Target, a Rhodobium peptidase: MTEDDLELAGRIVSLGDNCEFGFVQRHLGLEPSGLLRWAIAWPENVIALLERIAAGDPLEGFFAFPGIEPYNAGMVREPVTGLLFHSQMRSSKDPETGVFSFQLPDDARREIHSTEESKFSYLLQKFQSTLRDEARLYVIRGTKKLTDAEISRVDMLLRGFNPGNRLLVQTADPERPGTFETRDDGILIGYVRQLATYVQADCYDREGWADLIKALRAELKAY

Starting minibinder, 82 residues: GRRRFSEEELAEIFDRGVFFLYDVFQFLIGGKDEDDLDEEEEEVLFAIRSLRFYAKMGRVSFSDFVEIFEDILRLLEELASQ

In silico complex, binder last:
Amino acid sequence: MTEDDLELAGRIVSLGDNCEFGFVQRHLGLEPSGLLRWAIAWPENVIALLERIAAGDPLEGFFAFPGIEPYNAGMVREPVTGLLFHSQMRSSKDPETGVFSFQLPDDARREIHSTEESKFSYLLQKFQSTLRDEARLYVIRGTKKLTDAEISRVDMLLRGFNPGNRLLVQTADPERPGTFETRDDGILIGYVRQLATYVQADCYDREGWADLIKALRAELKAY
Amino acid sequence: GRRRFSEEELAEIFDRGVFFLYDVFQFLIGGKDEDDLDEEEEEVLFAIRSLRFYAKMGRVSFSDFVEIFEDILRLLEELASQ
Repeated sequence: MTEDDLELAGRIVSLGDNCEFGFVQRHLGLEPSGLLRWAIAWPENVIALLERIAAGDPLEGFFAFPGIEPYNAGMVREPVTGLLFHSQMRSSKDPETGVFSFQLPDDARREIHSTEESKFSYLLQKFQSTLRDEARLYVIRGTKKLTDAEISRVDMLLRGFNPGNRLLVQTADPERPGTFETRDDGILIGYVRQLATYVQADCYDREGWADLIKALRAELKAY
Repeated sequence: GRRRFSEEELAEIFDRGVFFLYDVFQFLIGGKDEDDLDEEEEEVLFAIRSLRFYAKMGRVSFSDFVEIFEDILRLLEELASQ
């Protein structure tokens, strides 16, 4: 990996779903902050977020107290966007109802929430600025749940913010890891040996990702 | 006296714990693709994912890990009862 390869890897923006790319960056010694880097973000929620930003929606109440919802022991659901974030606001499941509730009383939880609200509000502002201010490569996980229509919609929205924005759909092909294809519409399809599982996102195809980043750097150097 | 875990020892214990929970989960879903899970299965998957994330980020104590581990075991037991 050259210095230019690492510069590219650090400028790629994750659209969430799986923490895999966040760990790819971390292993390379890169720690760019990003709204969706460590989030669970289903395609419909990503699309809705991009549509609202494009429409100038202020996303009033984003990550607001007391609106944040427990999702599981270590995650919260942000109700304005539907995004799931890892949080230190720990929850427990009621064995009778099956419903998660925050463990700490509101006073103690508010202190944790205030710190996280500051962080995620900053990351939302950064995400909005990034969409417009510099052409970037955005990566989305190419799973069964991601349809061609959704891929095209994400790409159209990204290019609406900045015509230089590009979309990489990361998927698996064990016969050609570390390569990519360019669709007729300019969307990039990147291949690694396998997608990391949701639980083992840190156990990704290291060689495949390194080769893919090098190949993308060669392609994108003309910009 | 009683030995305390090093950071490296804790990381190994946490990995073994998470992998145990995940192995049980994978057995219960019978080779189903993780993208084809129903709502209850997905809840369990994301709980295990969250525990793994915090363990890898160094943001969970041993006692917190054990508590969450036990919560996930209960989720797995519920899933297995179907």

The target site combines a largely hydrophobic patch (W38, I40, W42, Y71, H86), a loop carrying Y198, V199 and D202, and basic residues including R90, K93, K144 and K145. The binder's helix 2 supplies most of the interface, supported by helices 1 and 3 and the loops. All structures and binding outcomes here are computational estimates, and none has been measured.

## Helices 1 and 2

What does Y22→W + E43→W + F53→L do?

It is predicted to diminish binding sharply, so the starting sequence remains the working design. Originally, binder Y22 hydrogen-bonds to target T197, E43 pairs with target K93, and F53 rests against target C19, W38 and H86. The mutant cannot be placed reliably, leaving the cause unresolved.

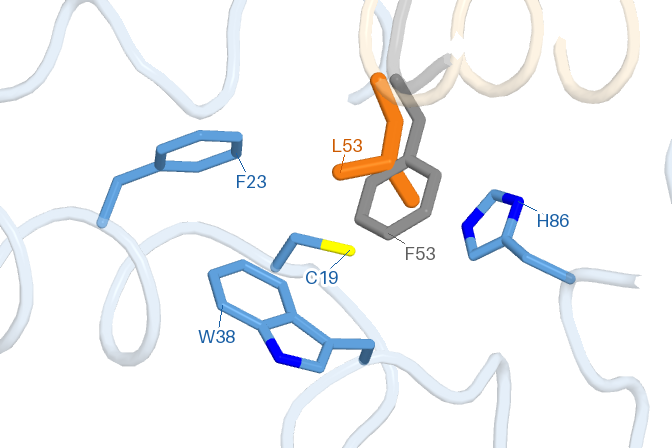
F53→L, overlaid on the earlier pose, with the old side chain gray, the new one orange and target C19, F23, W38 and H86 blue. Throughout, dashed lines are the polar contacts of just the one model drawn; the text follows the consensus of the predictions, so the two can differ.

## The loop after helix 2

How does R59→M fare?

It is predicted to boost binding and is kept. Arginine makes a backbone hydrogen bond to target R90 but sits near the positive charge of target K119. Methionine instead lies against target Q88, and relief of charge repulsion plausibly explains the gain.

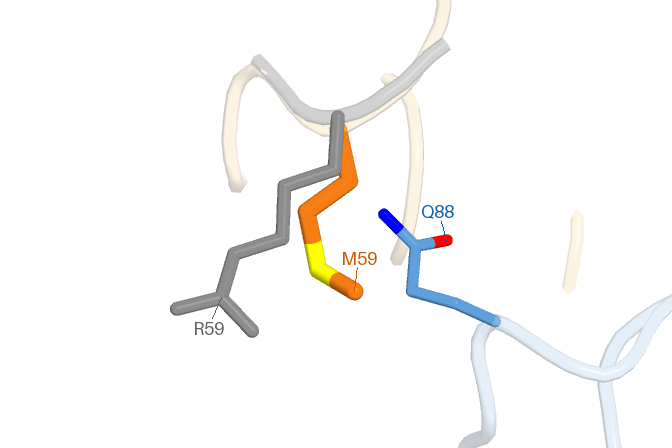
R59→M beside target Q88.

## Helix 1 and the end of helix 2

What follows from F19→S + Y54→R + M57→Y?

This mutant is computed to be strongly unfavorable and is dropped. Beforehand, binder F19 touches target Q200, Y54 hydrogen-bonds to the target backbone at G74 and S87, and M57 meets target F23, R26 and W38. No dependable bound arrangement emerges afterward, so no single substitution can be blamed.

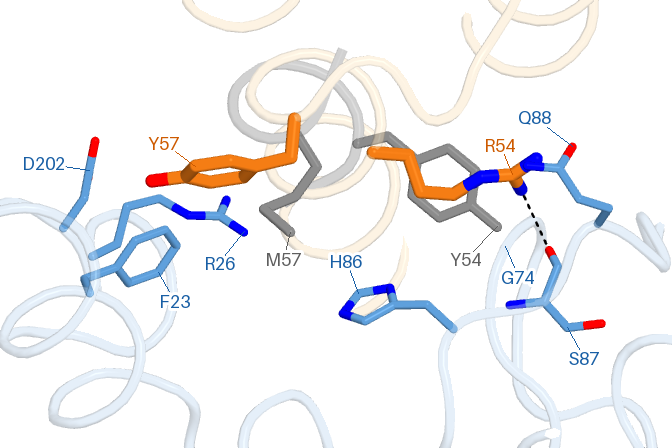
Y54→R + M57→Y near target F23, R26, G74, H86 and S87.

## All three helices

Does V18→I + R52→L + L75→F help or hurt?

It is expected to hurt considerably and is discarded. Binder L52 still touches target V199 but cannot form arginine's salt bridge with target D202, a possible source of the penalty. Binder I18 finds no stable partner, while F75 adds contact with target F100.

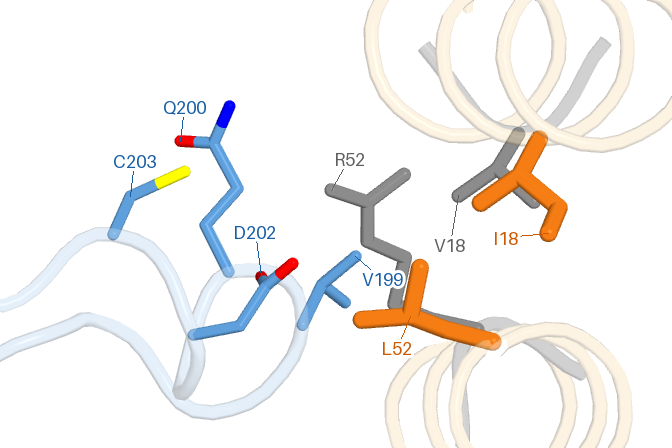
R52→L + V18→I near target V199, Q200, D202 and C203.

## An acid in helix 3

What does the extra methylene in D71→E do?

It is predicted to be beneficial, and E71 joins the working design. Aspartate has no persistent target contact, whereas glutamate hydrogen-bonds to the backbone of target K93. With charge unchanged, longer reach is the likely reason.

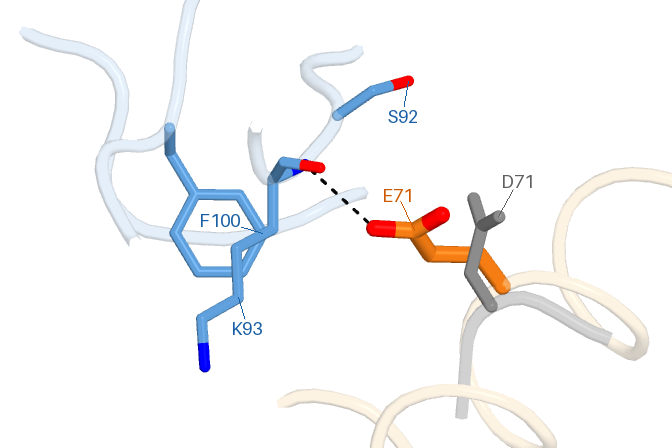
D71→E beside target S92, K93 and F100.

## Neighboring glutamates

How does the interface respond to E42→M + E43→Q?

The pair is computed to be favorable and is carried forward. These helix 2 positions give up salt bridges to target K145 and K93. Binder M42 now lies against target W42, and Q43 hydrogen-bonds with target Y71 and N72, while binder E40 picks up a bridge to target K93. Uncharged side chains may suit this aromatic surface better, though their separate contributions are unknown.

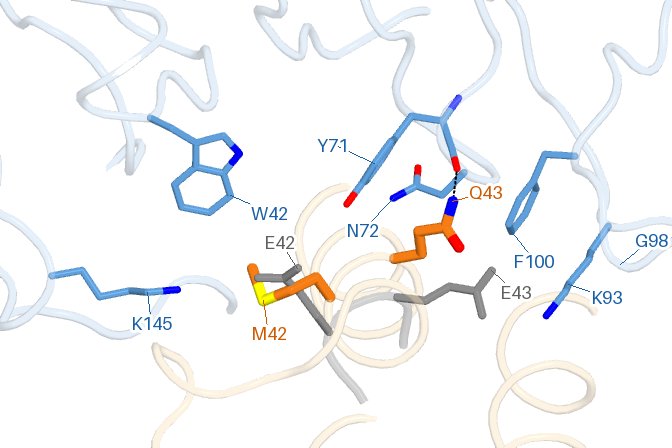
E42→M + E43→Q among target W42, Y71, N72, K93, F100 and K145.

## Along helix 2

What comes of L45→V + F46→L + Y54→F?

The mutant is predicted to boost binding and becomes the working design. Binder V45 only grazes target Y198, which M42 now reaches. Binder L46 retains target I40, W42, Y71 and Y198 but loses L84. Binder F54 stays against target H86 and S87 without tyrosine's hydrogen bonds. Smaller side chains may let the helix settle better, but the contacts offer no clear explanation.

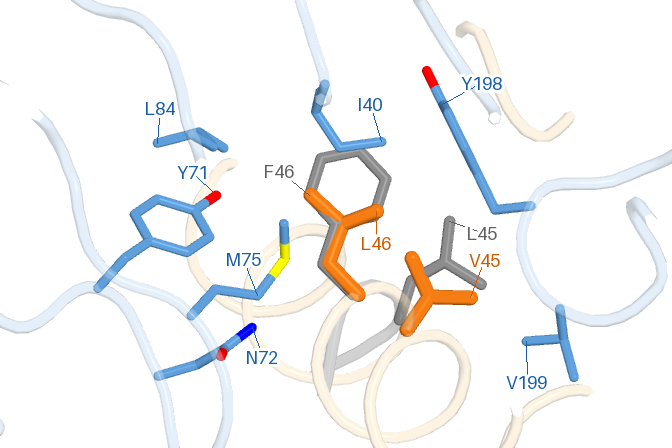
L45→V + F46→L near target I40, Y71, L84, Y198 and V199.

## Polar side chains at 19 and 46

Does F19→N + L46→H make a difference?

It is predicted to be neutral and is not adopted. Binder N19 only brushes target Q200, and H46 keeps target I40 and Y198 while losing W42 and Y71. Binder R49 rearranges its hydrogen bonds to the target backbone, perhaps compensating.

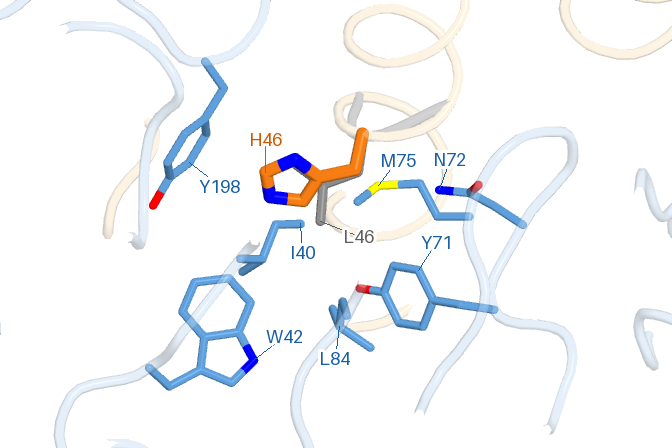
L46→H among target I40, W42, Y71 and Y198.

## The acidic loop

What happens with D35→E?

Predicted binding is about the same, so D35 stays for now. Aspartate already contacts target K144 and K145. Glutamate adds target T143 and further hydrogen bonds to that loop's backbone, but the extra contacts bring no evident advantage.

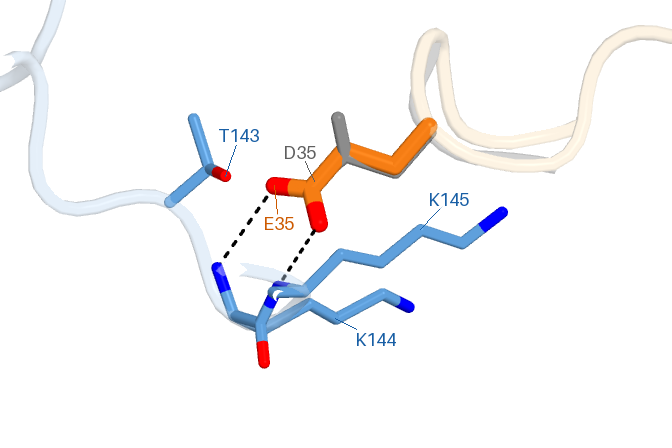
D35→E beside target T143, K144 and K145.

## Positions 33, 43 and 75

How does D33→N + Q43→R + L75→I compare?

It is computed to be neutral, leaving the working design unchanged. Binder N33 loses the salt bridge to target K144. Binder R43 reproduces glutamine's contacts with target Y71, N72 and F100, and I75 preserves leucine's with target K93 and F100, which may explain the tolerance.

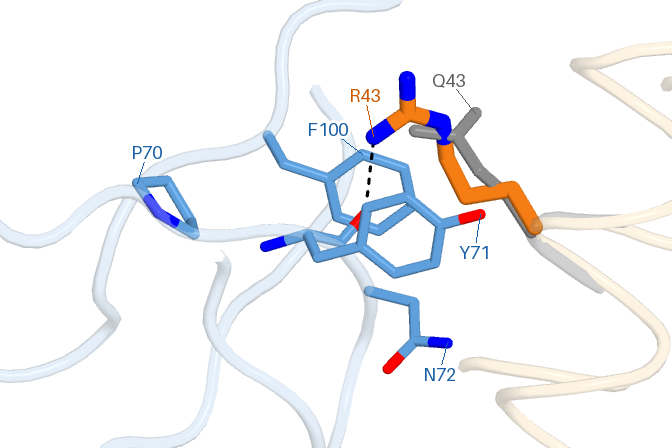
Q43→R beside target P70, Y71, N72 and F100.

## A leucine in helix 3

Does the charge introduced by L73→E matter?

It is expected to make little difference to binding and is not kept. Neither side chain has a lasting target contact, consistent with that result, although binder R52 loses a hydrogen bond to the backbone of target V199.

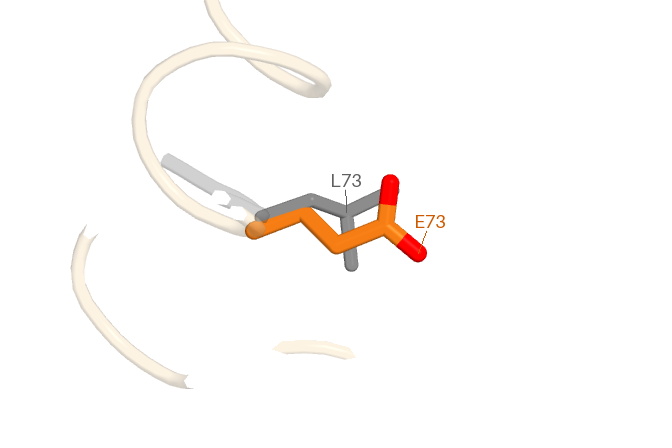
L73→E, with no target residue near enough to draw.

## Helices 2 and 3

What is the effect of Q43→W + F53→L + I68→P?

It is predicted to be highly deleterious and is rejected. Binder W43 loses the backbone hydrogen bond to target N72, L53 trades target W38 for F23, and S50 loses its hydrogen bonds to target G74 and H86. Binder P68 still touches target R90, but proline may distort helix 3. Both mutants combining W43 with L53 fare very poorly, though neither isolates the cause.

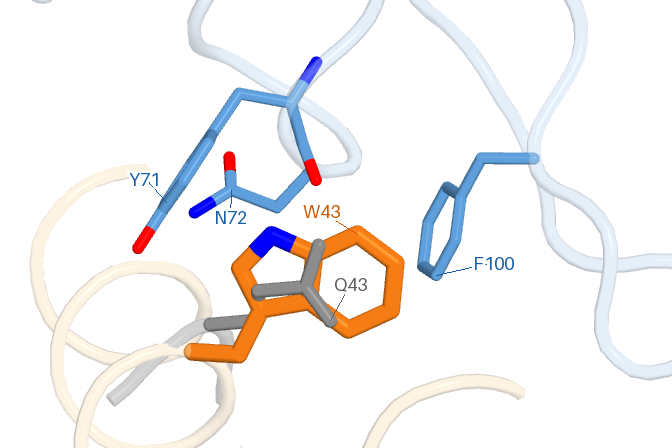
Q43→W beside target Y71, N72 and F100.

## Shorter side chains in helix 2

Where does E39→D + Q43→A + L46→A lead?

It is predicted to diminish binding and is set aside. Binder positions 39 and 43 both lose hydrogen bonds to target Y71, and A46 scarcely reaches the patch around target I40 that leucine covers. The shorter side chains probably leave this surface underfilled.

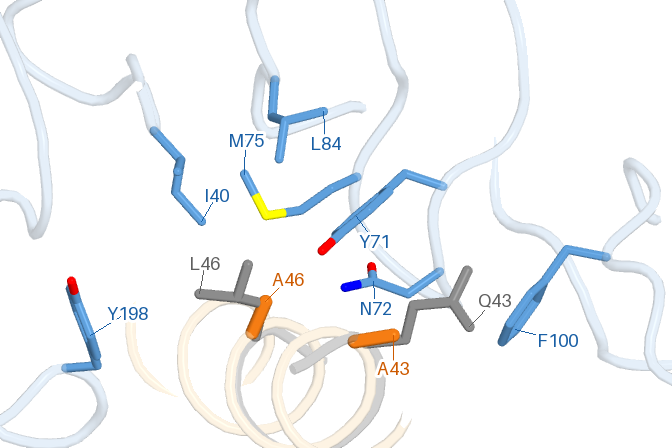
Q43→A + L46→A near target I40, Y71, N72, F100 and Y198.

## Loop position 34

Does shortening an acid with E34→D change anything?

It is predicted to be neutral, and E34 remains. Either acid touches target T197 and Y198 and hydrogen-bonds to the latter's backbone, suggesting that both lengths suffice.

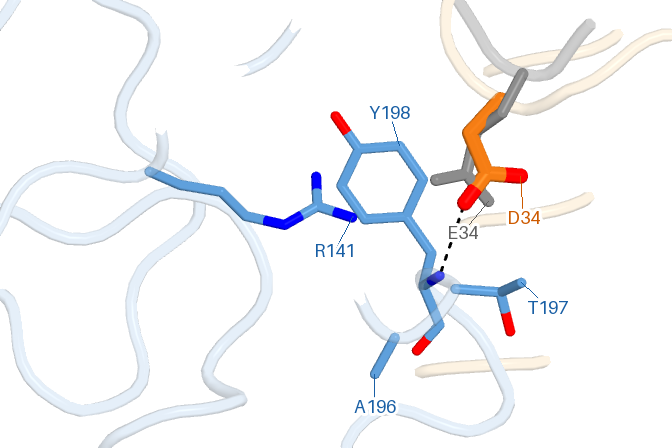
E34→D near target R141, A196, T197 and Y198.

## Positions 35, 49 and 68

What about D35→E + R49→A + I68→F?

The combination is expected to help and is adopted. Binder A49 gives up arginine's contacts with target N18, C19, I40 and H86 but keeps target Y198 and V199. Binder F68 retains target R90 and adds A73 and G74, while E35 reaches target T143. Since D35→E alone is computed to be neutral, the gain probably involves broader packing at 68, removal of a partly buried charge at 49, or both.

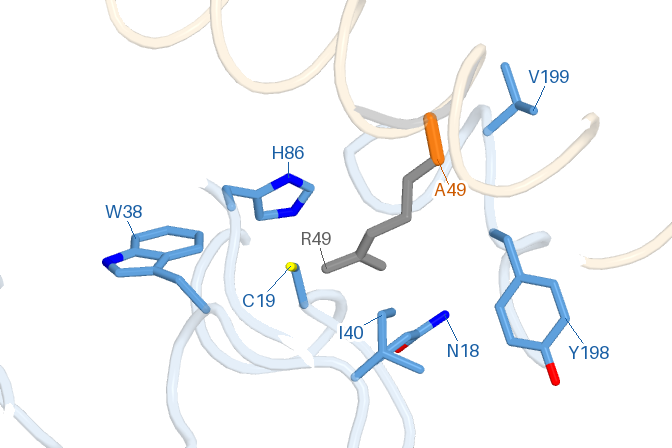
R49→A among target N18, C19, I40, H86, Y198 and V199.

## Branching at position 48

How does the isomer swap I48→L turn out?

Computed binding is essentially unchanged, so I48 stays. Both side chains rest against target V199 and appear interchangeable, even though binder R52 loses its packing there.

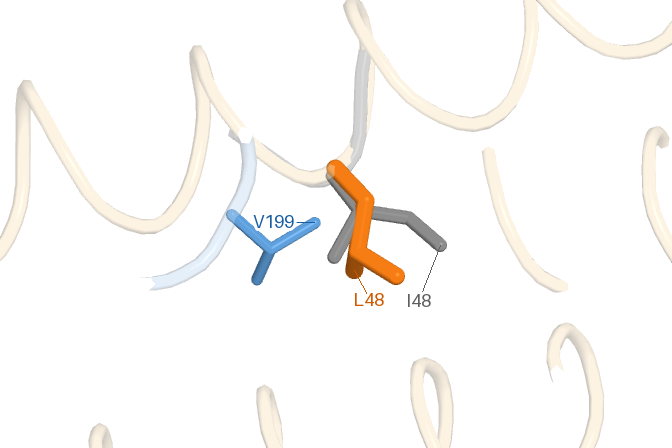
I48→L beside target V199.

## What this target wants

The best design carries D35→E + E42→M + E43→Q + L45→V + F46→L + R49→A + Y54→F + R59→M + I68→F + D71→E. It is predicted to bind far better than the start, with a confidently modelled interface.

Final sequence: GRRRFSEEELAEIFDRGVFFLYDVFQFLIGGKDEEDLDEEEMQVVLAIASLRFFAKMGMVSFSDFVEFFEEILRLLEELASQ

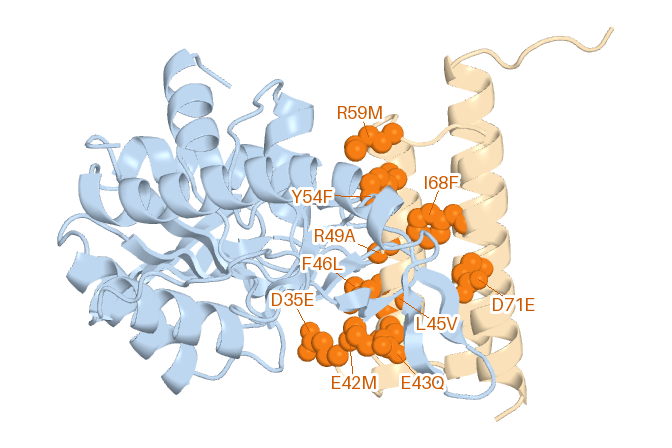
The final complex, with the target pale blue, the binder pale orange and side chains that differ from the start as orange spheres.

The predictions favor a mostly nonpolar face on binder helix 2: M42 and L46 against target W42 and Y198, isoleucine or leucine at 48 and a small A49 beside target V199, aromatic F53 and F54 around target H86, and M57 near target F23. On helix 3, F68 covers target A73 and G74.

Around that core, they favor polar groups that reach a partner: glutamine or arginine at 43 for target Y71, S50 for target G74 and H86, R52 and K56 for target D202, and E71 for the target K93 backbone. Either acid serves at binder positions 34 and 35.

They argue against a positive charge at binder position 59 and, more tentatively, against tryptophan at 43, leucine at 52 or 53, proline at 68, shortening 39, 43 and 46 together, and F19→S + Y54→R + M57→Y. Only R59→M and D71→E show predicted gains in isolation; the other gains and all the losses belong to combinations.